Side-chain requirements of a nanobody against a Marinicella DUF1820 protein

A site assembled from strands, a helix and loops poses a mixed chemical problem: a binder must cover nonpolar side chains without leaving nearby charges and backbone groups deprived of partners. The DUF1820 family protein from Marinicella presented such a surface, with leucine, isoleucine and valine lying among polar and acidic residues.

Target sequence: MKTKSLYRINYITNADVYELYAQSVSSQDMLGFITLSDLLFEVNTQVVIDPVEERLKTEFEGVKTLHIPLHNVLKIEEVEQKQSCKIKALKAHNNITTLSPQPGTKP

The starting binder was a nanobody (VHH) of 117 residues: QVQLQESGGGLVQAGGSLRLSCAASGSTSGILHMGWYRQAPGKQRELVAVIDSGSIKYADSVKGRFTISRDNAKNTVYLQMDSLRPEDTAVYYCNALQRTRGYTIYWGQGTQVTVSS

Nothing was measured experimentally; all structures and binding effects were computational predictions. Each mutant was made from the running best and compared with it. Residues are numbered sequentially along each chain, not by an antibody scheme.

1. For I105→G, the model predicted greatly impaired binding. In the starting design, this CDR3 isoleucine rested against target L70 and V73; with glycine, the binder could not be placed reliably. Removing the side chain probably cost both nonpolar contact and backbone restraint. The starting design remained the running best.

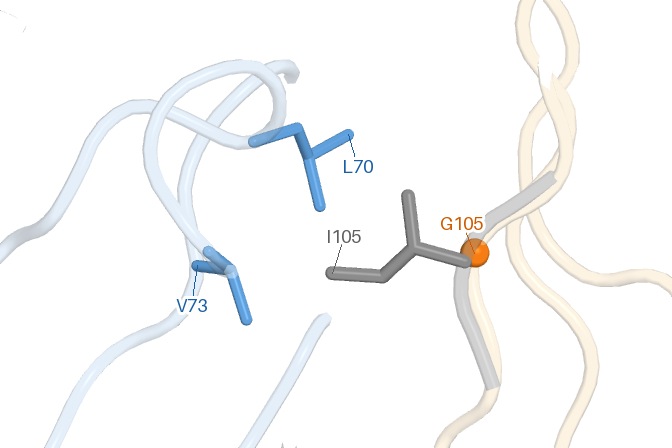
Binder mutation I105→G beside target L70 and V73, with the old side chain in gray, the new in orange and target residues in blue. Dashes in these pictures mark polar contacts in a single prediction; a bond that most other predictions lack is treated as absent in the text.

2. The sequence containing H33→S/R99→K/Y103→F was predicted to bind more tightly and became the running best. In CDR1, H33 had grazed target S27 and L70, whereas serine made no persistent contact. In CDR3, R99 had formed a hydrogen bond to target Y7 and a salt bridge with E78, but lysine only brushed Y7. F103 lacked the tyrosine's hydrogen bond to the target V25 backbone, yet still lay against V25 and I76 and gained a main-chain hydrogen bond with I76. That pairing may have offset the lost polar contacts, although no mutation could be credited individually.

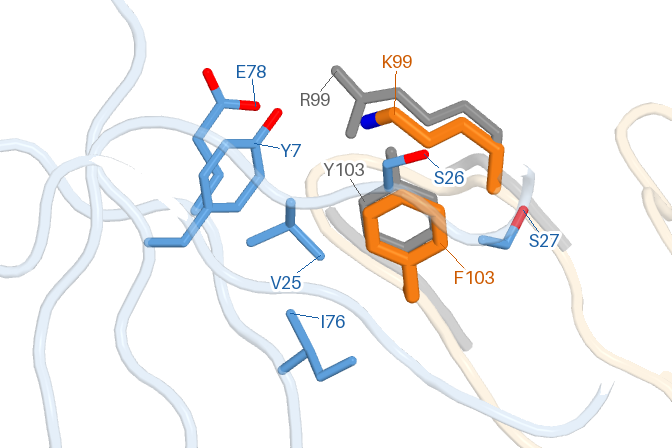
Binder mutations Y103→F and R99→K with target Y7, V25, I76 and E78.

3. The computed verdict on D52→E/L97→N/F103→S was a much poorer binder. Previously, D52 in CDR2 had contacted target L31, L97 in CDR3 had covered target S27 and I34, and F103 had covered target V25 and I76. No dependable binding mode emerged for the mutant. Exchanging hydrophobic side chains for polar ones plausibly undermined this packing, but the longer acid could also have contributed.

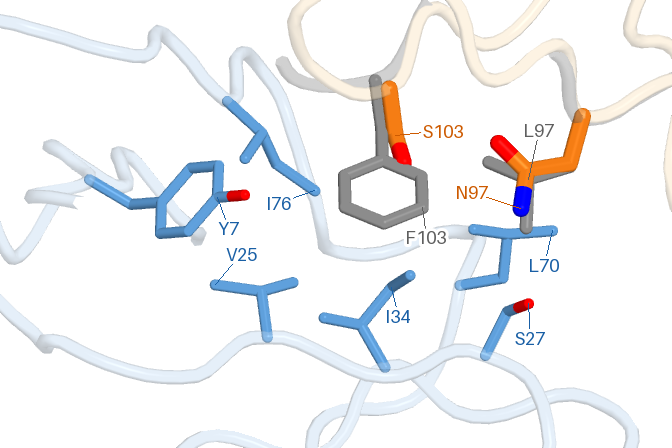
Binder mutations F103→S and L97→N, overlaid on the earlier pose, with target V25, S27, I34 and I76.

4. With I105→K, predicted binding fell sharply. Lysine still leaned on target L70 and formed hydrogen bonds to the backbone of L70 and V73, but the packing against V73 disappeared, as did that between binder L97 and target I34. The new bonds apparently did not repay the lost packing and the cost of drawing a charge out of water.

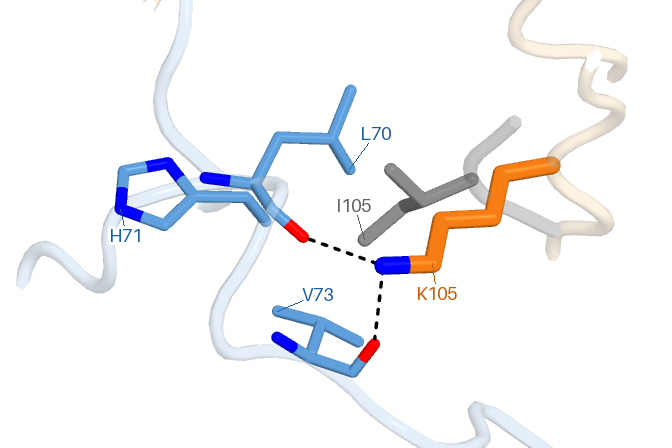
Binder mutation I105→K with target L70, H71 and V73.

5. Once I105→P was in the sequence, modelled affinity was higher, and the proline was carried forward. Where isoleucine had met target L70 and V73, the ring met V73 and L74, while binder L97 exchanged its contact with target I34 for one with L70. Proline offers a compact nonpolar surface and restricts the backbone, a combination that could explain why it succeeded where glycine and lysine had not.

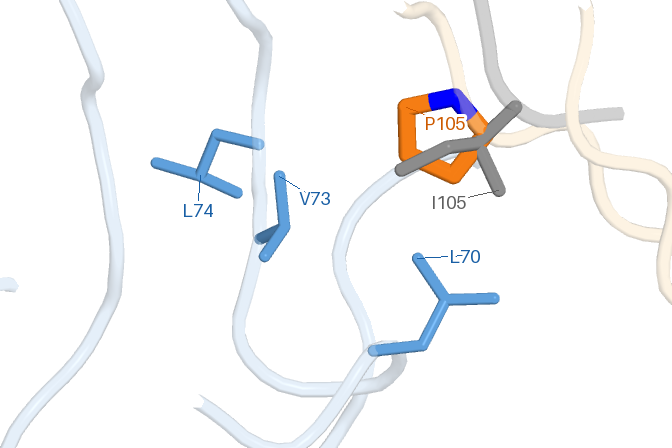
Binder mutation I105→P with target L70, V73 and L74.

6. The model indicated improved binding for V50→I, which joined the running best. Both valine and isoleucine at this CDR2 position sat against target L31, so no new partner accounted for the gain. The additional methylene group presumably fitted the leucine more closely while preserving a branched, nonpolar shape.

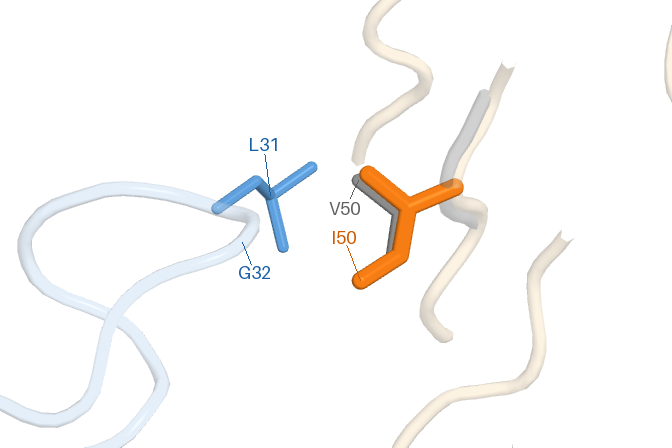
Binder mutation V50→I with target L31 and G32.

7. The sequence containing S55→W/K57→V/L97→R was predicted to bind far more loosely. In CDR2, S55 had skimmed target L31, while K57 had lain along that residue and hydrogen-bonded to its backbone; L97 had contacted target L70. The mutant's position on the target was uncertain. A valine side chain cannot donate a hydrogen bond, arginine brought charge to a nonpolar contact, and tryptophan added bulk, so any of them might have been responsible.

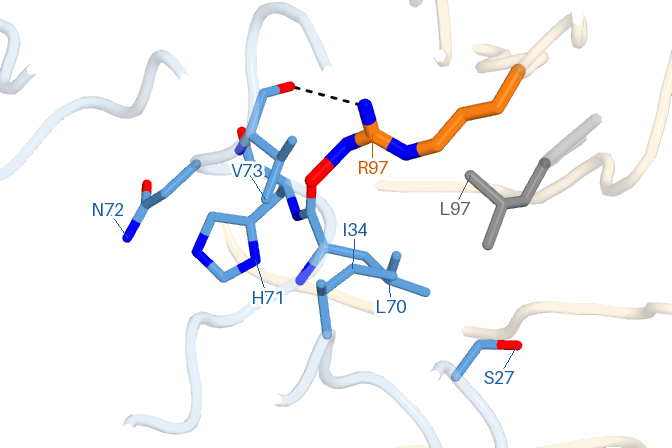
Binder mutation L97→R with target S27, I34, L70 and H71.

8. The L32→F/D52→R/F103→L mutant was judged by the model to be a severely impaired binder. L32 in CDR1 had only approached target S27, D52 had adjoined target L31, and the F103 ring had spanned target Y7, V25 and I76. No well-defined complex was obtained. Leucine may have been a poor substitute for a flat aromatic face, although its effect could not be separated from the added bulk at 32 or the charge reversal at 52.

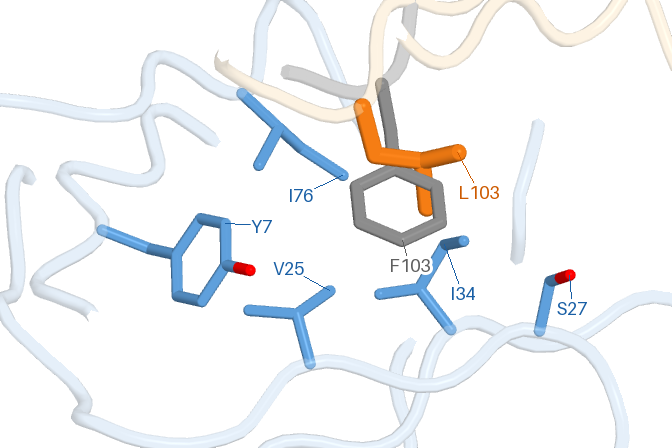
Binder mutation F103→L with target Y7, V25 and I76.

9. Computed binding dropped steeply with R101→L/F103→Y. R101 in CDR3 had made only glancing contact with target Y7 and E78, beside the firmer seat of F103 on target Y7, V25 and I76. The mutant gave no trustworthy arrangement to inspect. Because the starting design had accommodated tyrosine at 103, the loss of a positive charge near target E78 seemed the likelier cause, though this pair could not establish it.

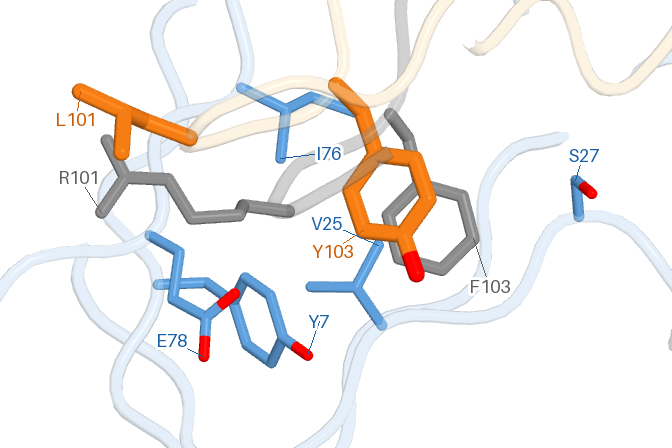
Binder mutations F103→Y and R101→L with target Y7, V25, I76 and E78.

10. Once D52→W/G102→I was introduced, expected affinity was much lower. D52 had rested on target L31, and G102 in CDR3 had lightly touched target I76, E77 and E78; afterwards, the binding geometry was unresolved. Both mutations added considerable volume. Tryptophan may have crowded the target loop, or isoleucine may have prevented a CDR3 conformation accessible to glycine.

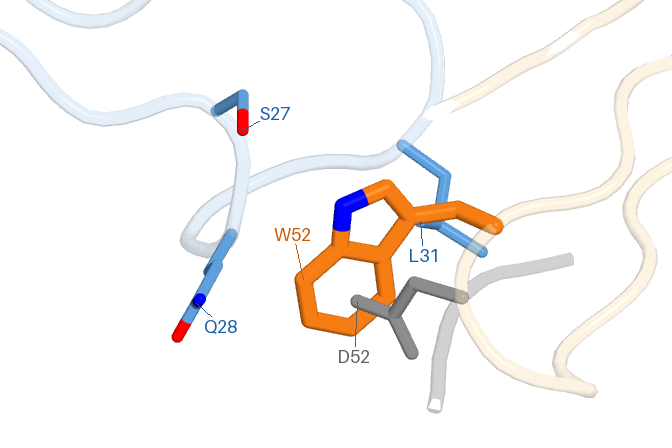
Binder mutation D52→W with target S27, Q28 and L31.

11. For R101→Y, the calculation returned strongly impaired binding. The arginine's contacts with target Y7 and E78 had been marginal, yet replacing it alone left the binder without a credible placement. Those contacts did not explain so large an effect. Longer-range attraction to the acidic target residues was one possibility, consistent with the earlier mutant carrying leucine here.

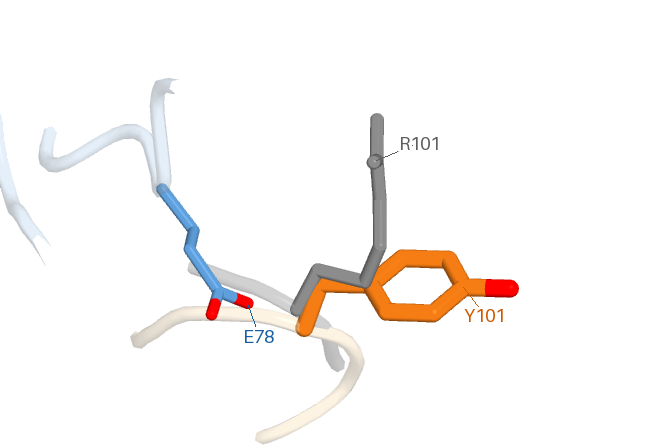
Binder mutation R101→Y, overlaid on the earlier pose, with target E78.

12. The sequence containing L97→T/R101→E/F103→I bound much more loosely in the model. The original residues had faced target L70, the Y7/E78 region and the Y7/V25/I76 surface, respectively, and contacts for their replacements could not be assigned. Threonine shortened a nonpolar side chain, glutamate could have repelled target E78, and isoleucine removed an aromatic ring. Their separate contributions remained unknown.

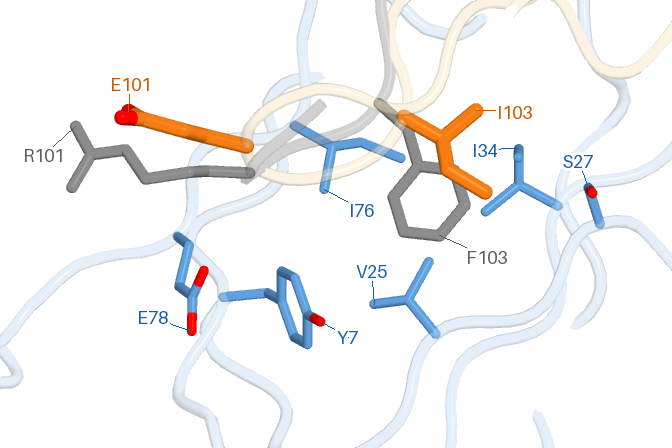
Binder mutations F103→I and R101→E, overlaid on the earlier pose, with target Y7, V25, I76 and E78.

13. The predicted verdict on L97→Y was a far weaker binder. Leucine had nestled against target L70, whereas the tyrosine mutant found no convincing orientation. A rigid, larger ring with a polar tip probably fitted this aliphatic contact badly. Together with the less decisive combined mutants carrying asparagine, arginine or threonine, this suggested that both the size and the nonpolar character of leucine mattered.

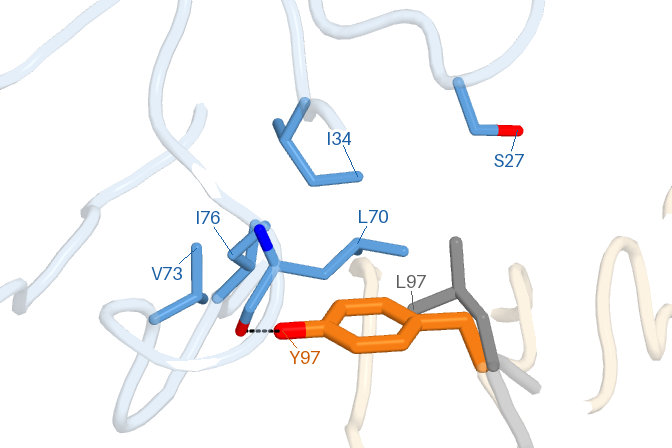
Binder mutation L97→Y with target S27, I34, L70, V73 and I76.

14. With S55→W alone, modelled binding went down substantially. Serine had sat at the fringe of the interface, scarcely reaching target L31, and with tryptophan the complex was poorly defined. The slight original contact offered little explanation, although a bulky indole might have disturbed CDR2. This mutation could therefore have sufficed for the loss in mutant 7, leaving the effects of its companions open.

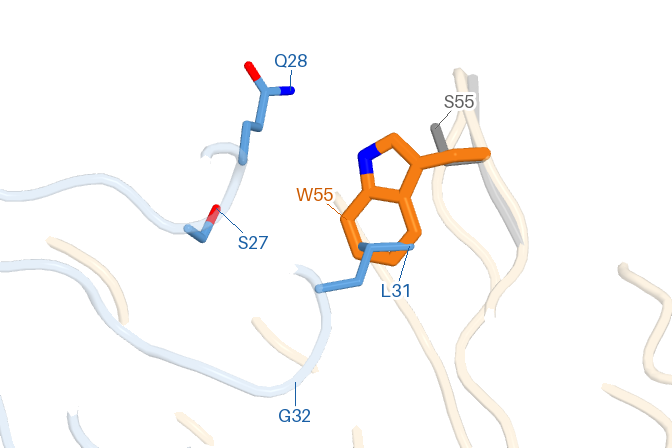
Binder mutation S55→W, overlaid on the earlier pose, with target S27, Q28, L31 and G32.

15. Once S55→K/F103→Y was in place, predicted affinity was higher, and this mutant became the running best. Like serine, K55 hardly reached target L31. Y103 retained the packing against target V25 and I76 and the main-chain bond with I76; it no longer packed against target Y7 but restored the hydrogen bond to the V25 backbone. Elsewhere, binder framework R45 gained contact with target Q102, and binder D52 eased away from target L31. A satisfied hydroxyl was a plausible source of the gain, but neither mutation was tested alone.

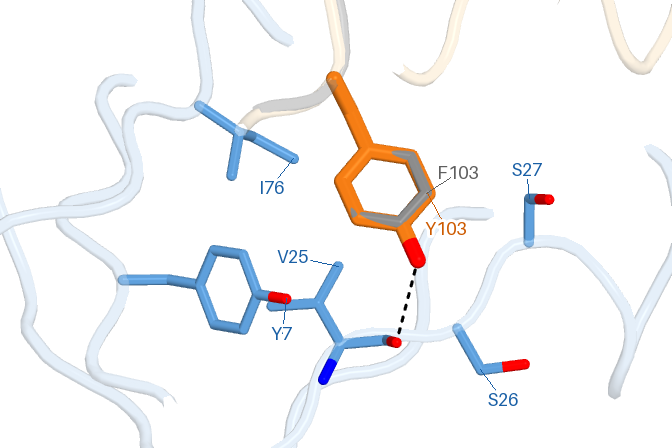
Binder mutation F103→Y with target Y7, V25, S26, S27 and I76.

16. The model reported greatly impaired binding for D52→Y. Aspartate had by now only brushed target S27, Q28 and L31. Tyrosine pressed against all of them and hydrogen-bonded to Q28, but the binder shifted on the target. The ring probably gained its local contacts at the expense of the overall fit, and it was not retained.

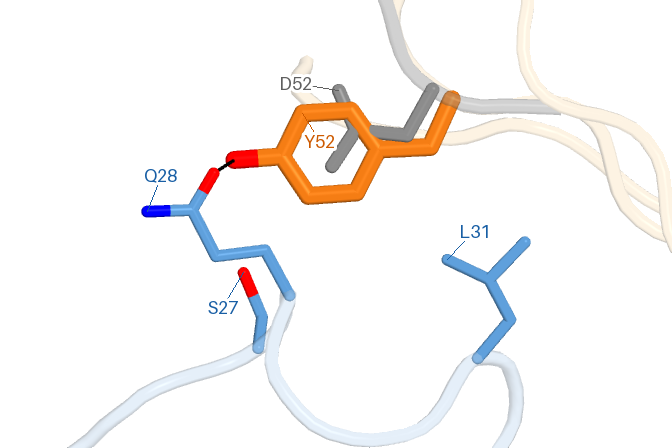
Binder mutation D52→Y with target S27, Q28 and L31.

The best design overall was mutant 15, which was predicted to bind far better than the starting nanobody. It carried H33→S/V50→I/S55→K/R99→K/I105→P, with position 103 restored to its original tyrosine.

Final sequence: QVQLQESGGGLVQAGGSLRLSCAASGSTSGILSMGWYRQAPGKQRELVAIIDSGKIKYADSVKGRFTISRDNAKNTVYLQMDSLRPEDTAVYYCNALQKTRGYTPYWGQGTQVTVSS

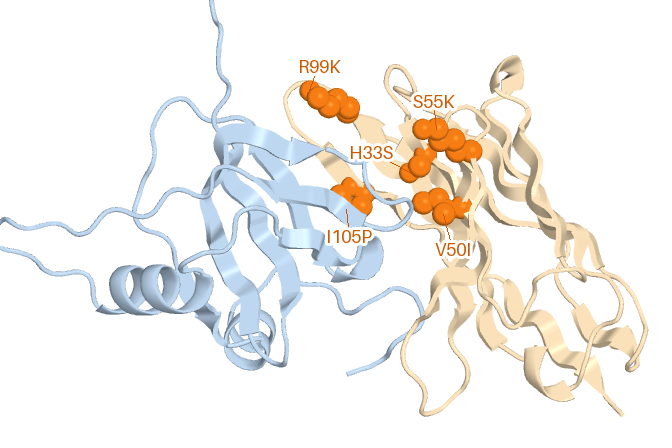
The whole final complex, with the target in pale blue, the binder in pale orange and side chains differing from the start as orange spheres.

Taken together, the predictions favored closely fitted nonpolar contacts supported by hydrogen bonds to the target backbone. In CDR3, they favored an aromatic residue at 103 over target V25 and I76, with its main chain paired to I76; phenylalanine and tyrosine each appeared in improved designs. Proline suited position 105, against target V73 and L74, and leucine suited 97, against target L70. Arginine was preferred at 101, where it formed salt bridges with target E78 and E80 in the final model.

In CDR2, the favored arrangement engaged target L31 with isoleucine at 50 and with K57, which also bonded to its backbone. The framework completed the interface, with binder Y37 and W107 on target H71, binder Y93 and W107 on target P103, and binder R45 hydrogen-bonded to target Q102, although these framework positions were never varied.

The predictions argued against glycine or lysine at binder position 105, tyrosine at 52, 97 or 101, and tryptophan at 55. Less directly, since the evidence came from combined mutations, they disfavored nonaromatic residues at 103, polar residues at 97, other enlargements at 52 and loss of the positive charge at 101. Even where a binder residue made little contact with this target, a large aromatic ring was a poor choice for filling the apparent space.